The target was a DUF503 domain-containing protein from the Bacteria candidate phyla group, and its partner was an 82-residue helical minibinder.

Target sequence: MRVATARITLRLPQTSSLKDKRRILKSLIARVKHEFNVSISEVDELDNRRMAVLGVAFVSNDGQLNQRVIHRLVALIGHDPEILVEDSQSEVF

Starting binder: SDRRLARIYTLNLENFLRFTGLDSEAARALREALRGLRESGGPTPEQVEEVARFRARPEWPPDIAEALDDYLDFIRRAAESQ

Here is the predicted structure of the unmutated complex.
């Protein structure tokens, strides 16, 4: 059994408040959960209105398939022009 | 505007390519073309065609090819709205 994880760092350059950030992240997380069978939540920078760090986790037994899931998820996030994807770091356990 | 949105999308695609770790000559050349597009404030029809030529190369992994197709659809529309 393998667990794939990703830590994705986002910048939100147009967000003026934590309320705006929460709106943007709620919408993003809903889209990710709709397209992917993964666990996802904000895991760092909770009080920073201009940044977010998302944690992603899922169970898989195929390392190359895990990379493609992470790549497709990051690409989906990058379609949103309110969001700059600054970093993505992944690890398999 | 479409030009501001194109600049952000282009930067996201540059970053995406970096995250995949793909380090072929084609990938490096594509990243240079994308940087030029972003810095010039494009897209121009010439730049759209240049990116389309990169996409036509058969060596792209499927997830990267899909991202390039989505990006090309966007910048074609952005160039047409000029």

The site comprised a target helix running through R68, H71, V74, A75, G78 and H79, a strand from L84 to S88, and loop residues including Q14, P81 and I83. The binder faced it with helices 1 and 4. All structures and binding outcomes here were computed, and none was measured. Each step mutated the best design so far, called the template.

## Step 1: N12Q

N12Q was predicted to weaken binding greatly. Binder N12, on helix 1, had hydrogen-bonded to the backbone of target G78, I83 and V85 while lying against G78 and L84. The variant could not be placed reliably on the target. Glutamine kept the amide but added a methylene, suggesting that these bonds required an exact reach.

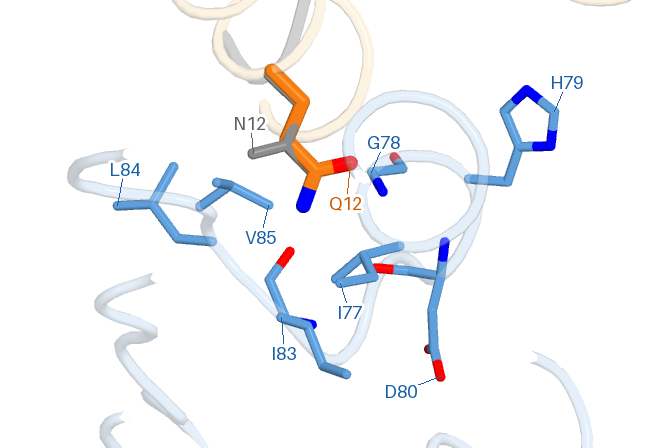
N12Q overlaid on the template pose near target G78, I83 and V85, with the old side chain gray, the new one orange and target residues blue. Here and below, any dashes link polar atoms that lie close in one sampled model; the description keeps to bonds found in a majority of the models.

## Step 2: L5M/N12L

With L5M/N12L, the complex was expected to form far less readily, and its geometry was uncertain. Binder L5 had rested on target P81. Methionine preserved hydrophobic character there, whereas leucine at position 12 could make none of asparagine's side-chain hydrogen bonds. That was the likelier cause, although the pair was not separated.

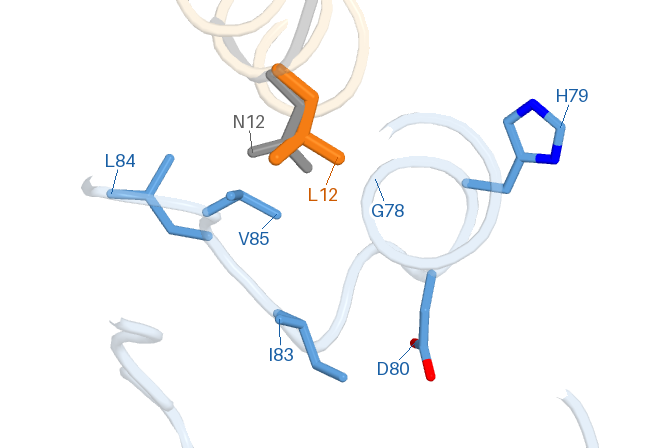
N12L overlaid on the template pose near target G78, I83 and V85.

## Step 3: I8E/D63E

I8E/D63E reduced predicted engagement. Binder E8 still touched target P81, but brought a charge to a nonpolar ring. On helix 4, E63 kept the hydrogen bond to target H71 and also reached R72. Elsewhere, binder R18 lost its bond to the target E86 backbone. Either mutation could have been responsible.

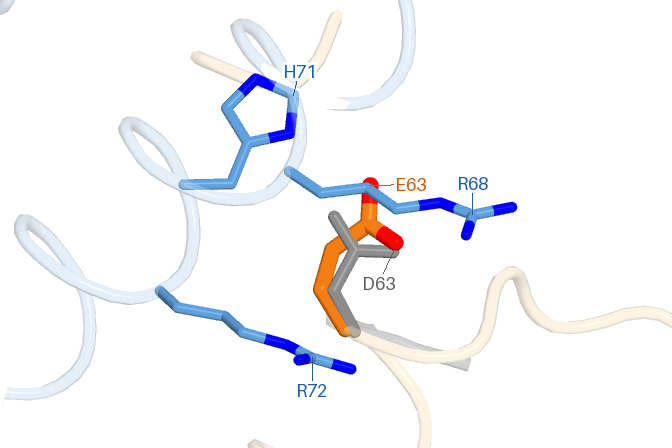
D63E beside target R68, H71 and R72.

## Step 4: N12V/F19M

The N12V/F19M variant was modelled as a much weaker binder, with no dependable pose. Valine removed the amide at binder position 12. Methionine replaced the F19 ring, which had covered target V74 and the strand from V85 to S88. Two contact points on helix 1 had thus changed at once.

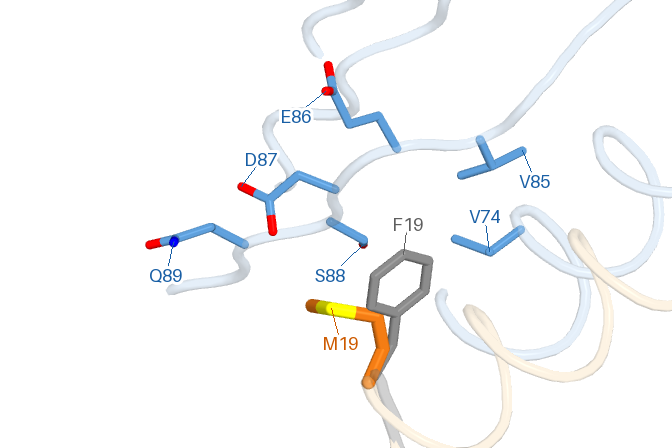
F19M overlaid on the template pose near target V74 and V85 to S88.

## Step 5: F19M

With F19M alone, the computed interaction lost strength. Binder M19 retained target V85, D87 and S88 but gave up V74 and E86, probably because a slender chain covered less surface than a ring. The milder loss implied that N12V had added to the damage in step 4.

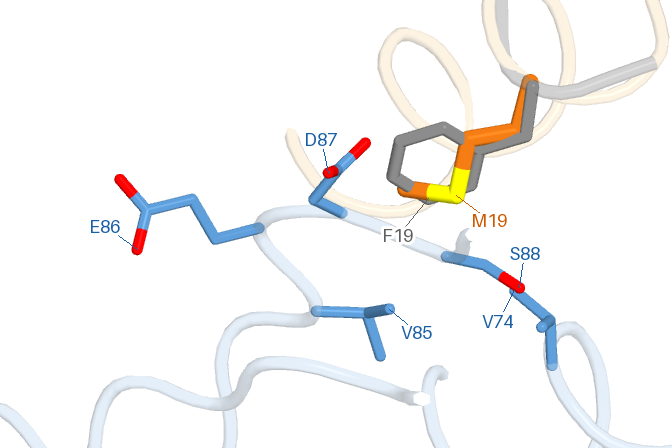
F19M beside target V74 and V85 to S88.

## Step 6: L5Q/F19E

For L5Q/F19E, the predicted verdict was strongly unfavorable, and no convincing pose emerged. Glutamine put a polar group where binder L5 had met target P81. Glutamate brought a negative charge toward target V74, V85 and the acidic E86 and D87, so burial and repulsion may both have been costly.

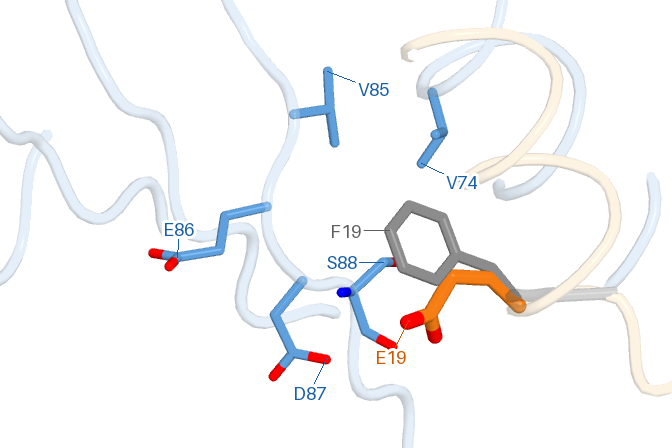
F19E overlaid on the template pose near target V74, V85, E86 and D87.

## Step 7: F19M/Y71Q

F19M/Y71Q was predicted to strengthen binding, and it became the template. Binder Y71, on helix 4, had made no lasting target contact, whereas Q71 hydrogen-bonded to the target G78 backbone. Binder Y9 gained contact with target P81, binder R18 formed a salt bridge with target D87, and binder D63 reached target R68, although binder D70 drew away from target H79.

M19 made the same contacts as in step 5, where F19M alone had been detrimental. The gain therefore pointed to Y71Q, whose flexible amide could serve a backbone group that tyrosine had left unengaged.

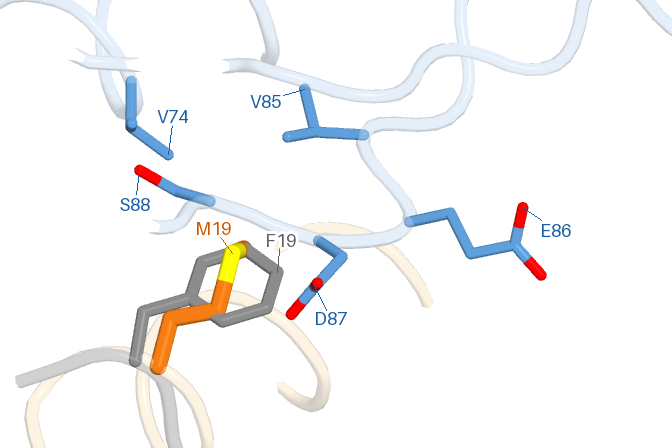
F19M beside target V74 and V85 to S88.

## Step 8: R38E/F74Q

With R38E/F74Q, the complex was expected to form less readily. Binder position 38, on helix 2, stayed off the target with either charge. On helix 4, binder F74 had lain against target H79. Q74 kept that contact and bonded to the H79 backbone, but binder Q71 lost its bond to target G78, possibly a poor exchange.

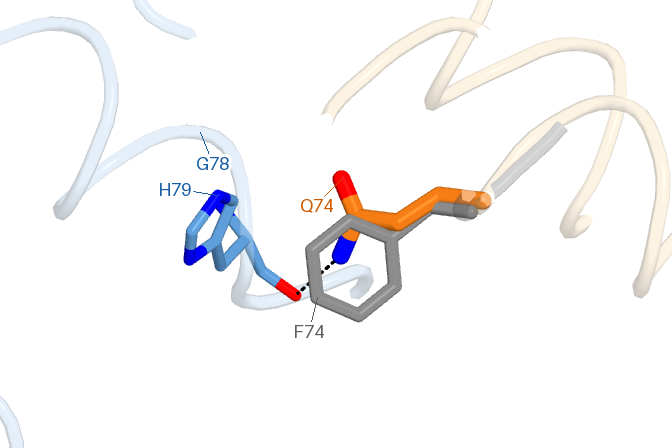
F74Q beside target G78 and H79.

## Step 9: R4L/E66Q

R4L/E66Q sharply reduced predicted engagement. Binder R4 had only grazed target Q14, and L4 settled against it, while binder position 66 remained off the interface. However, binder N12 lost both its bond and its packing to target G78, and binder I64 left target H71. The added peripheral contact apparently could not offset these losses.

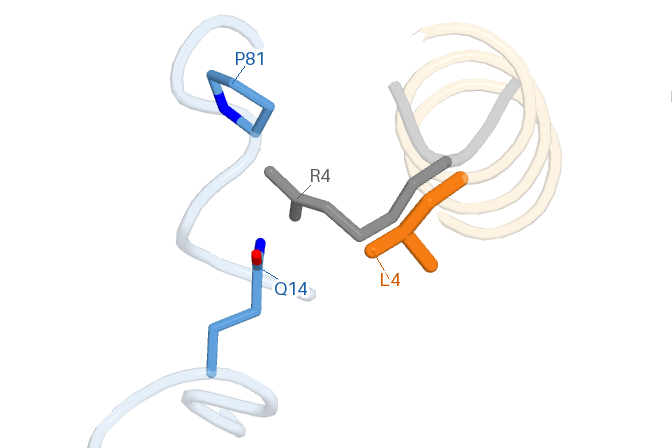
R4L beside target Q14 and P81.

## Step 10: R4H/F74Q

The R4H/F74Q variant was modelled as a weaker binder. Binder H4 hydrogen-bonded to target Q14, and binder Q74 to the target H79 backbone. As in step 8, the bond from binder Q71 to target G78 disappeared. Its recurrence cast suspicion on the shared F74Q and showed that extra hydrogen bonds did not guarantee improvement.

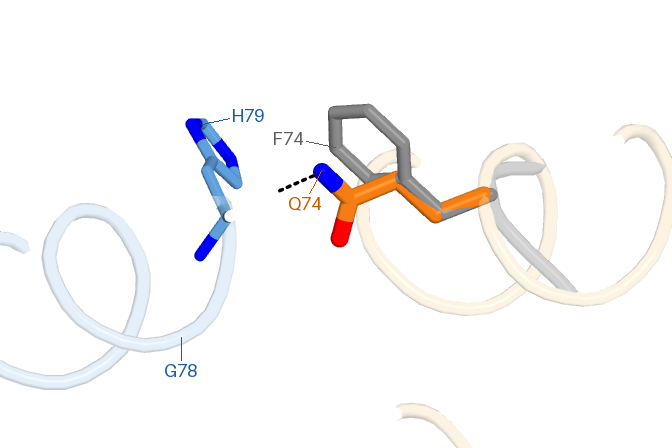
F74Q beside target G78 and H79.

## Step 11: M19E/T20L

With M19E/T20L, the computed interaction lost much of its strength, leaving no trustworthy pose. Binder M19 had lain on target V85, D87 and S88, and binder T20 on target H71. Leucine may have crowded that histidine, while glutamate again placed an acid near an acidic strand, as in step 6.

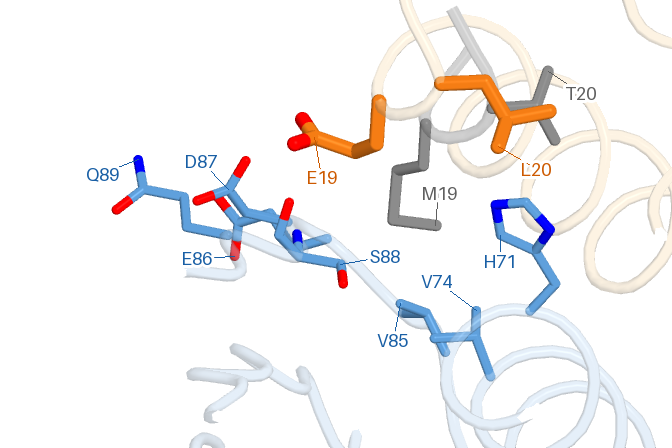
M19E/T20L beside target H71, V74 and V85 to S88.

## Step 12: D63E/Q71F

For D63E/Q71F, the predicted verdict was strongly unfavorable. Binder D63 had touched target R68 and bonded to target H71, but E63 merely brushed them. Binder F71 lacked the amide needed to bond to target G78. Binder Y9, I64 and F74 also lost contacts, and a new bond from binder D70 to target H79 did not compensate. The result was consistent with step 7, though two mutations were involved.

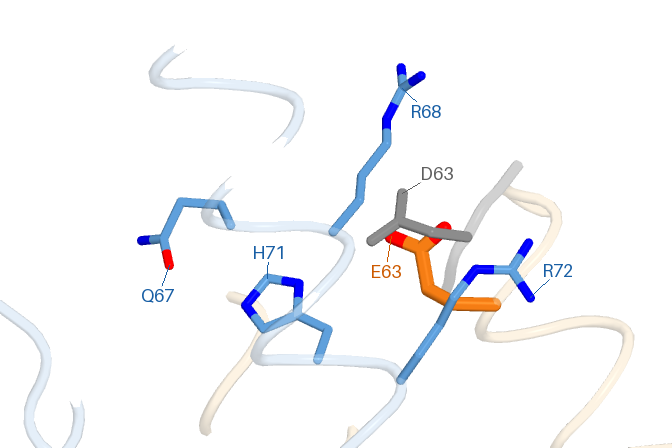
D63E beside target R68, H71 and R72.

## Step 13: R4A/E66Q

R4A/E66Q was predicted to weaken binding greatly. Neither new residue held a target contact. Binder M19 gained target V74, while binder I64 again lost target H71. These small shifts did not explain so large a drop. Step 9 had also removed R4 and included E66Q, so either change might have mattered indirectly.

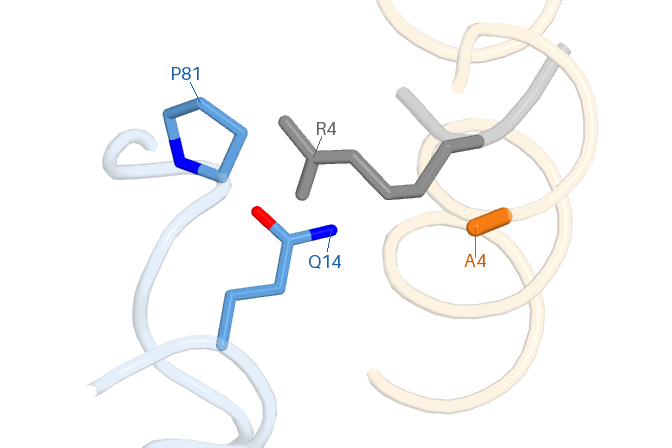
R4A beside target Q14 and P81.

## Step 14: D70E

With D70E, the complex was expected to form more readily, and this variant became the template. Binder D70, on helix 4, had scarcely reached target H79. Glutamate kept the charge, and its extra methylene apparently let it lie against the histidine. Binder M19 also gained target V74. Binder I64 lost target H71 here too, so that contact was evidently dispensable.

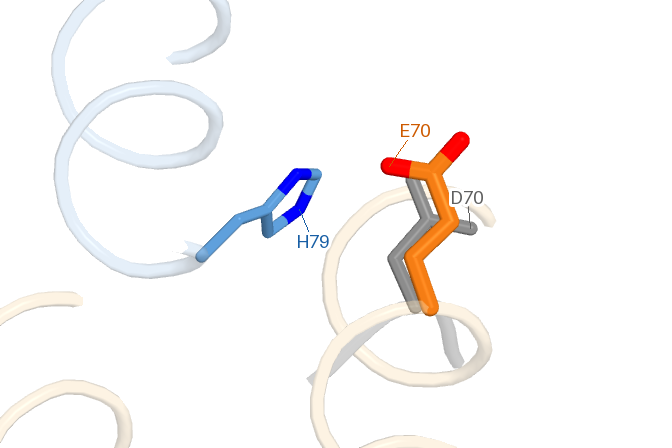
D70E beside target H79.

## Step 15: I8T/D63G

I8T/D63G sharply reduced predicted engagement. Binder T8 still met target P81, but with less nonpolar surface, and binder G63 lost the contact with target R68. Glycine also removed a charge near that arginine and may have loosened helix 4. The two effects could not be separated.

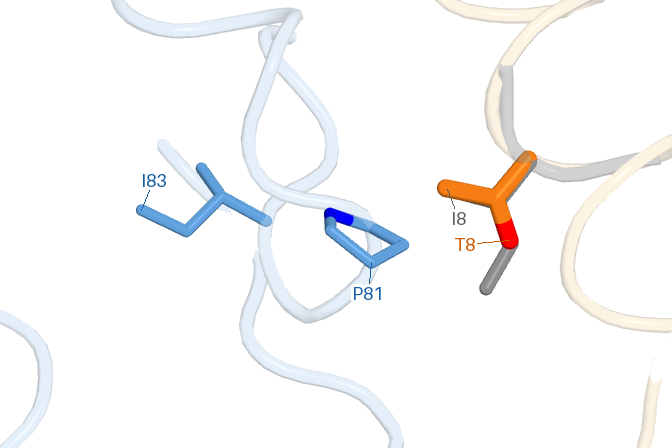
I8T beside target P81 and I83.

## Step 16: R18E/M19I

The R18E/M19I variant was modelled as a much weaker binder. Binder R18 had bonded to the target E86 backbone, whereas E18 made no lasting contact, plausibly repelled by the acidic strand. The branched binder I19 kept target D87 and S88 but lost both valines. Binder Q71 also switched its bond from target G78 to A75, and binder E70 left target H79.

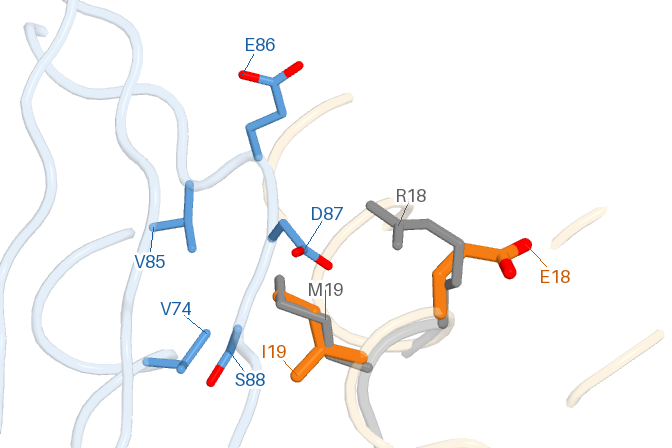
R18E/M19I beside target V74 and V85 to S88.

## Step 17: N12V/D63W

With N12V/D63W, the computed interaction lost much of its strength, and the pose was unresolved. Valine again removed the binder's three backbone bonds at position 12, while tryptophan replaced a small acid beside target R68 with a bulky ring. The first change alone might have sufficed, since every variant lacking N12 had fared similarly.

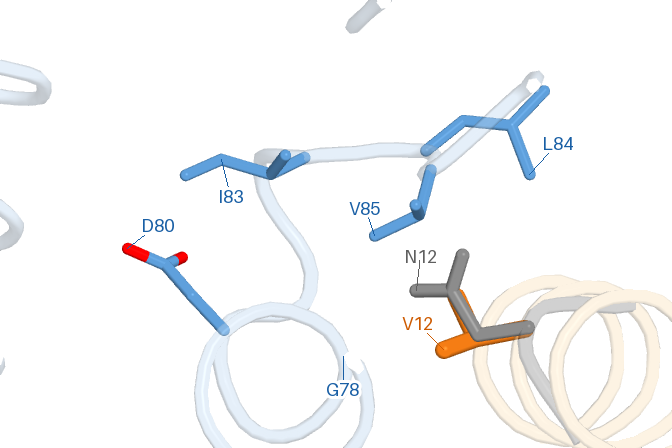
N12V overlaid on the template pose near target G78, I83 and V85.

## Step 18: L11Q/L68I

For L11Q/L68I, the predicted verdict was favorable, and both mutations entered the template. Binder Q11 lay on target L84, as leucine had, and binder position 68, on helix 4, remained off the target. The contacts did not explain the gain. Glutamine may have suited a partly exposed position, or isoleucine may have adjusted the binder's own packing.

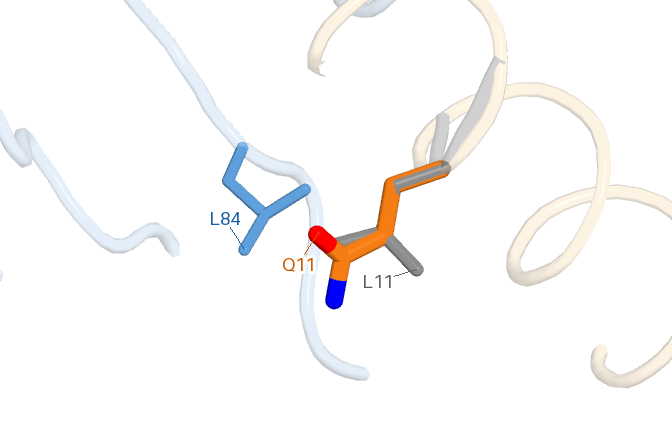
L11Q beside target L84.

## Step 19: F74P

F74P was predicted to weaken binding greatly. Binder P74 hardly reached target H79, which the phenyl ring had covered. Binder F16, M19 and E70 lost target A75, V74 and H79, respectively, although binder Q71 picked up A75. Proline lacks a backbone NH and probably distorted helix 4, spreading the damage beyond its own position.

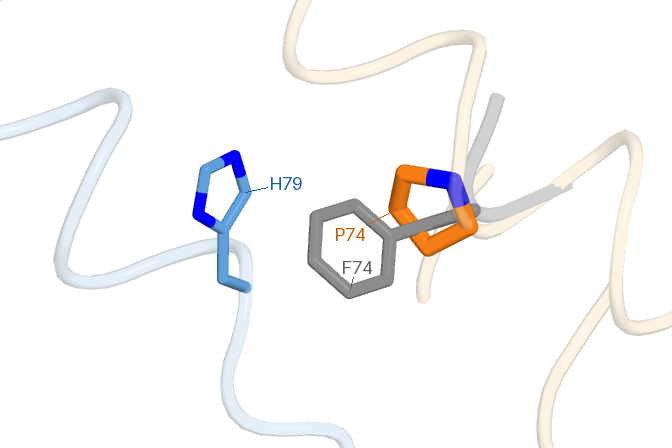
F74P beside target H79.

## The resulting design

The best design came from step 18 and carried L11Q/F19M/L68I/D70E/Y71Q. It was predicted to bind far better than the starting design, with a confidently modelled interface.

Final binder: SDRRLARIYTQNLENFLRMTGLDSEAARALREALRGLRESGGPTPEQVEEVARFRARPEWPPDIAEAIDEQLDFIRRAAESQ

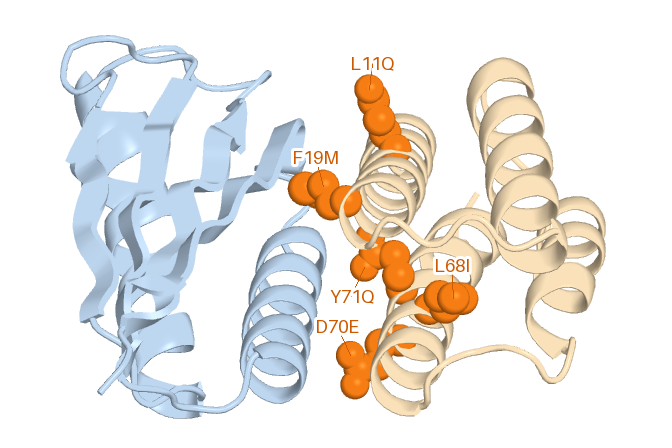
The final complex, with the target pale blue, the binder pale orange and the side chains that differ from the start as orange spheres.

## What the target wanted

The predictions favored short, precisely placed amides facing exposed target backbone: binder N12 against target G78, I83 and V85, and binder Q71 against target G78. Binder N15, never varied, added a bond to target V85. Along the acidic strand, they favored arginine at binder position 18 and a hydrophobic residue at 19, where phenylalanine had outperformed methionine in the only direct comparison. Target H79 was best served by binder E70 and an aromatic F74. The better designs also kept nonpolar binder L5 and I8 on target P81, and binder D63 near target R68, although these were tested only in pairs.

The predictions argued against replacing binder N12, placing acids at binder positions 18 or 19, putting proline or glycine in helix 4, and gaining peripheral contacts at the expense of the bonds to target G78.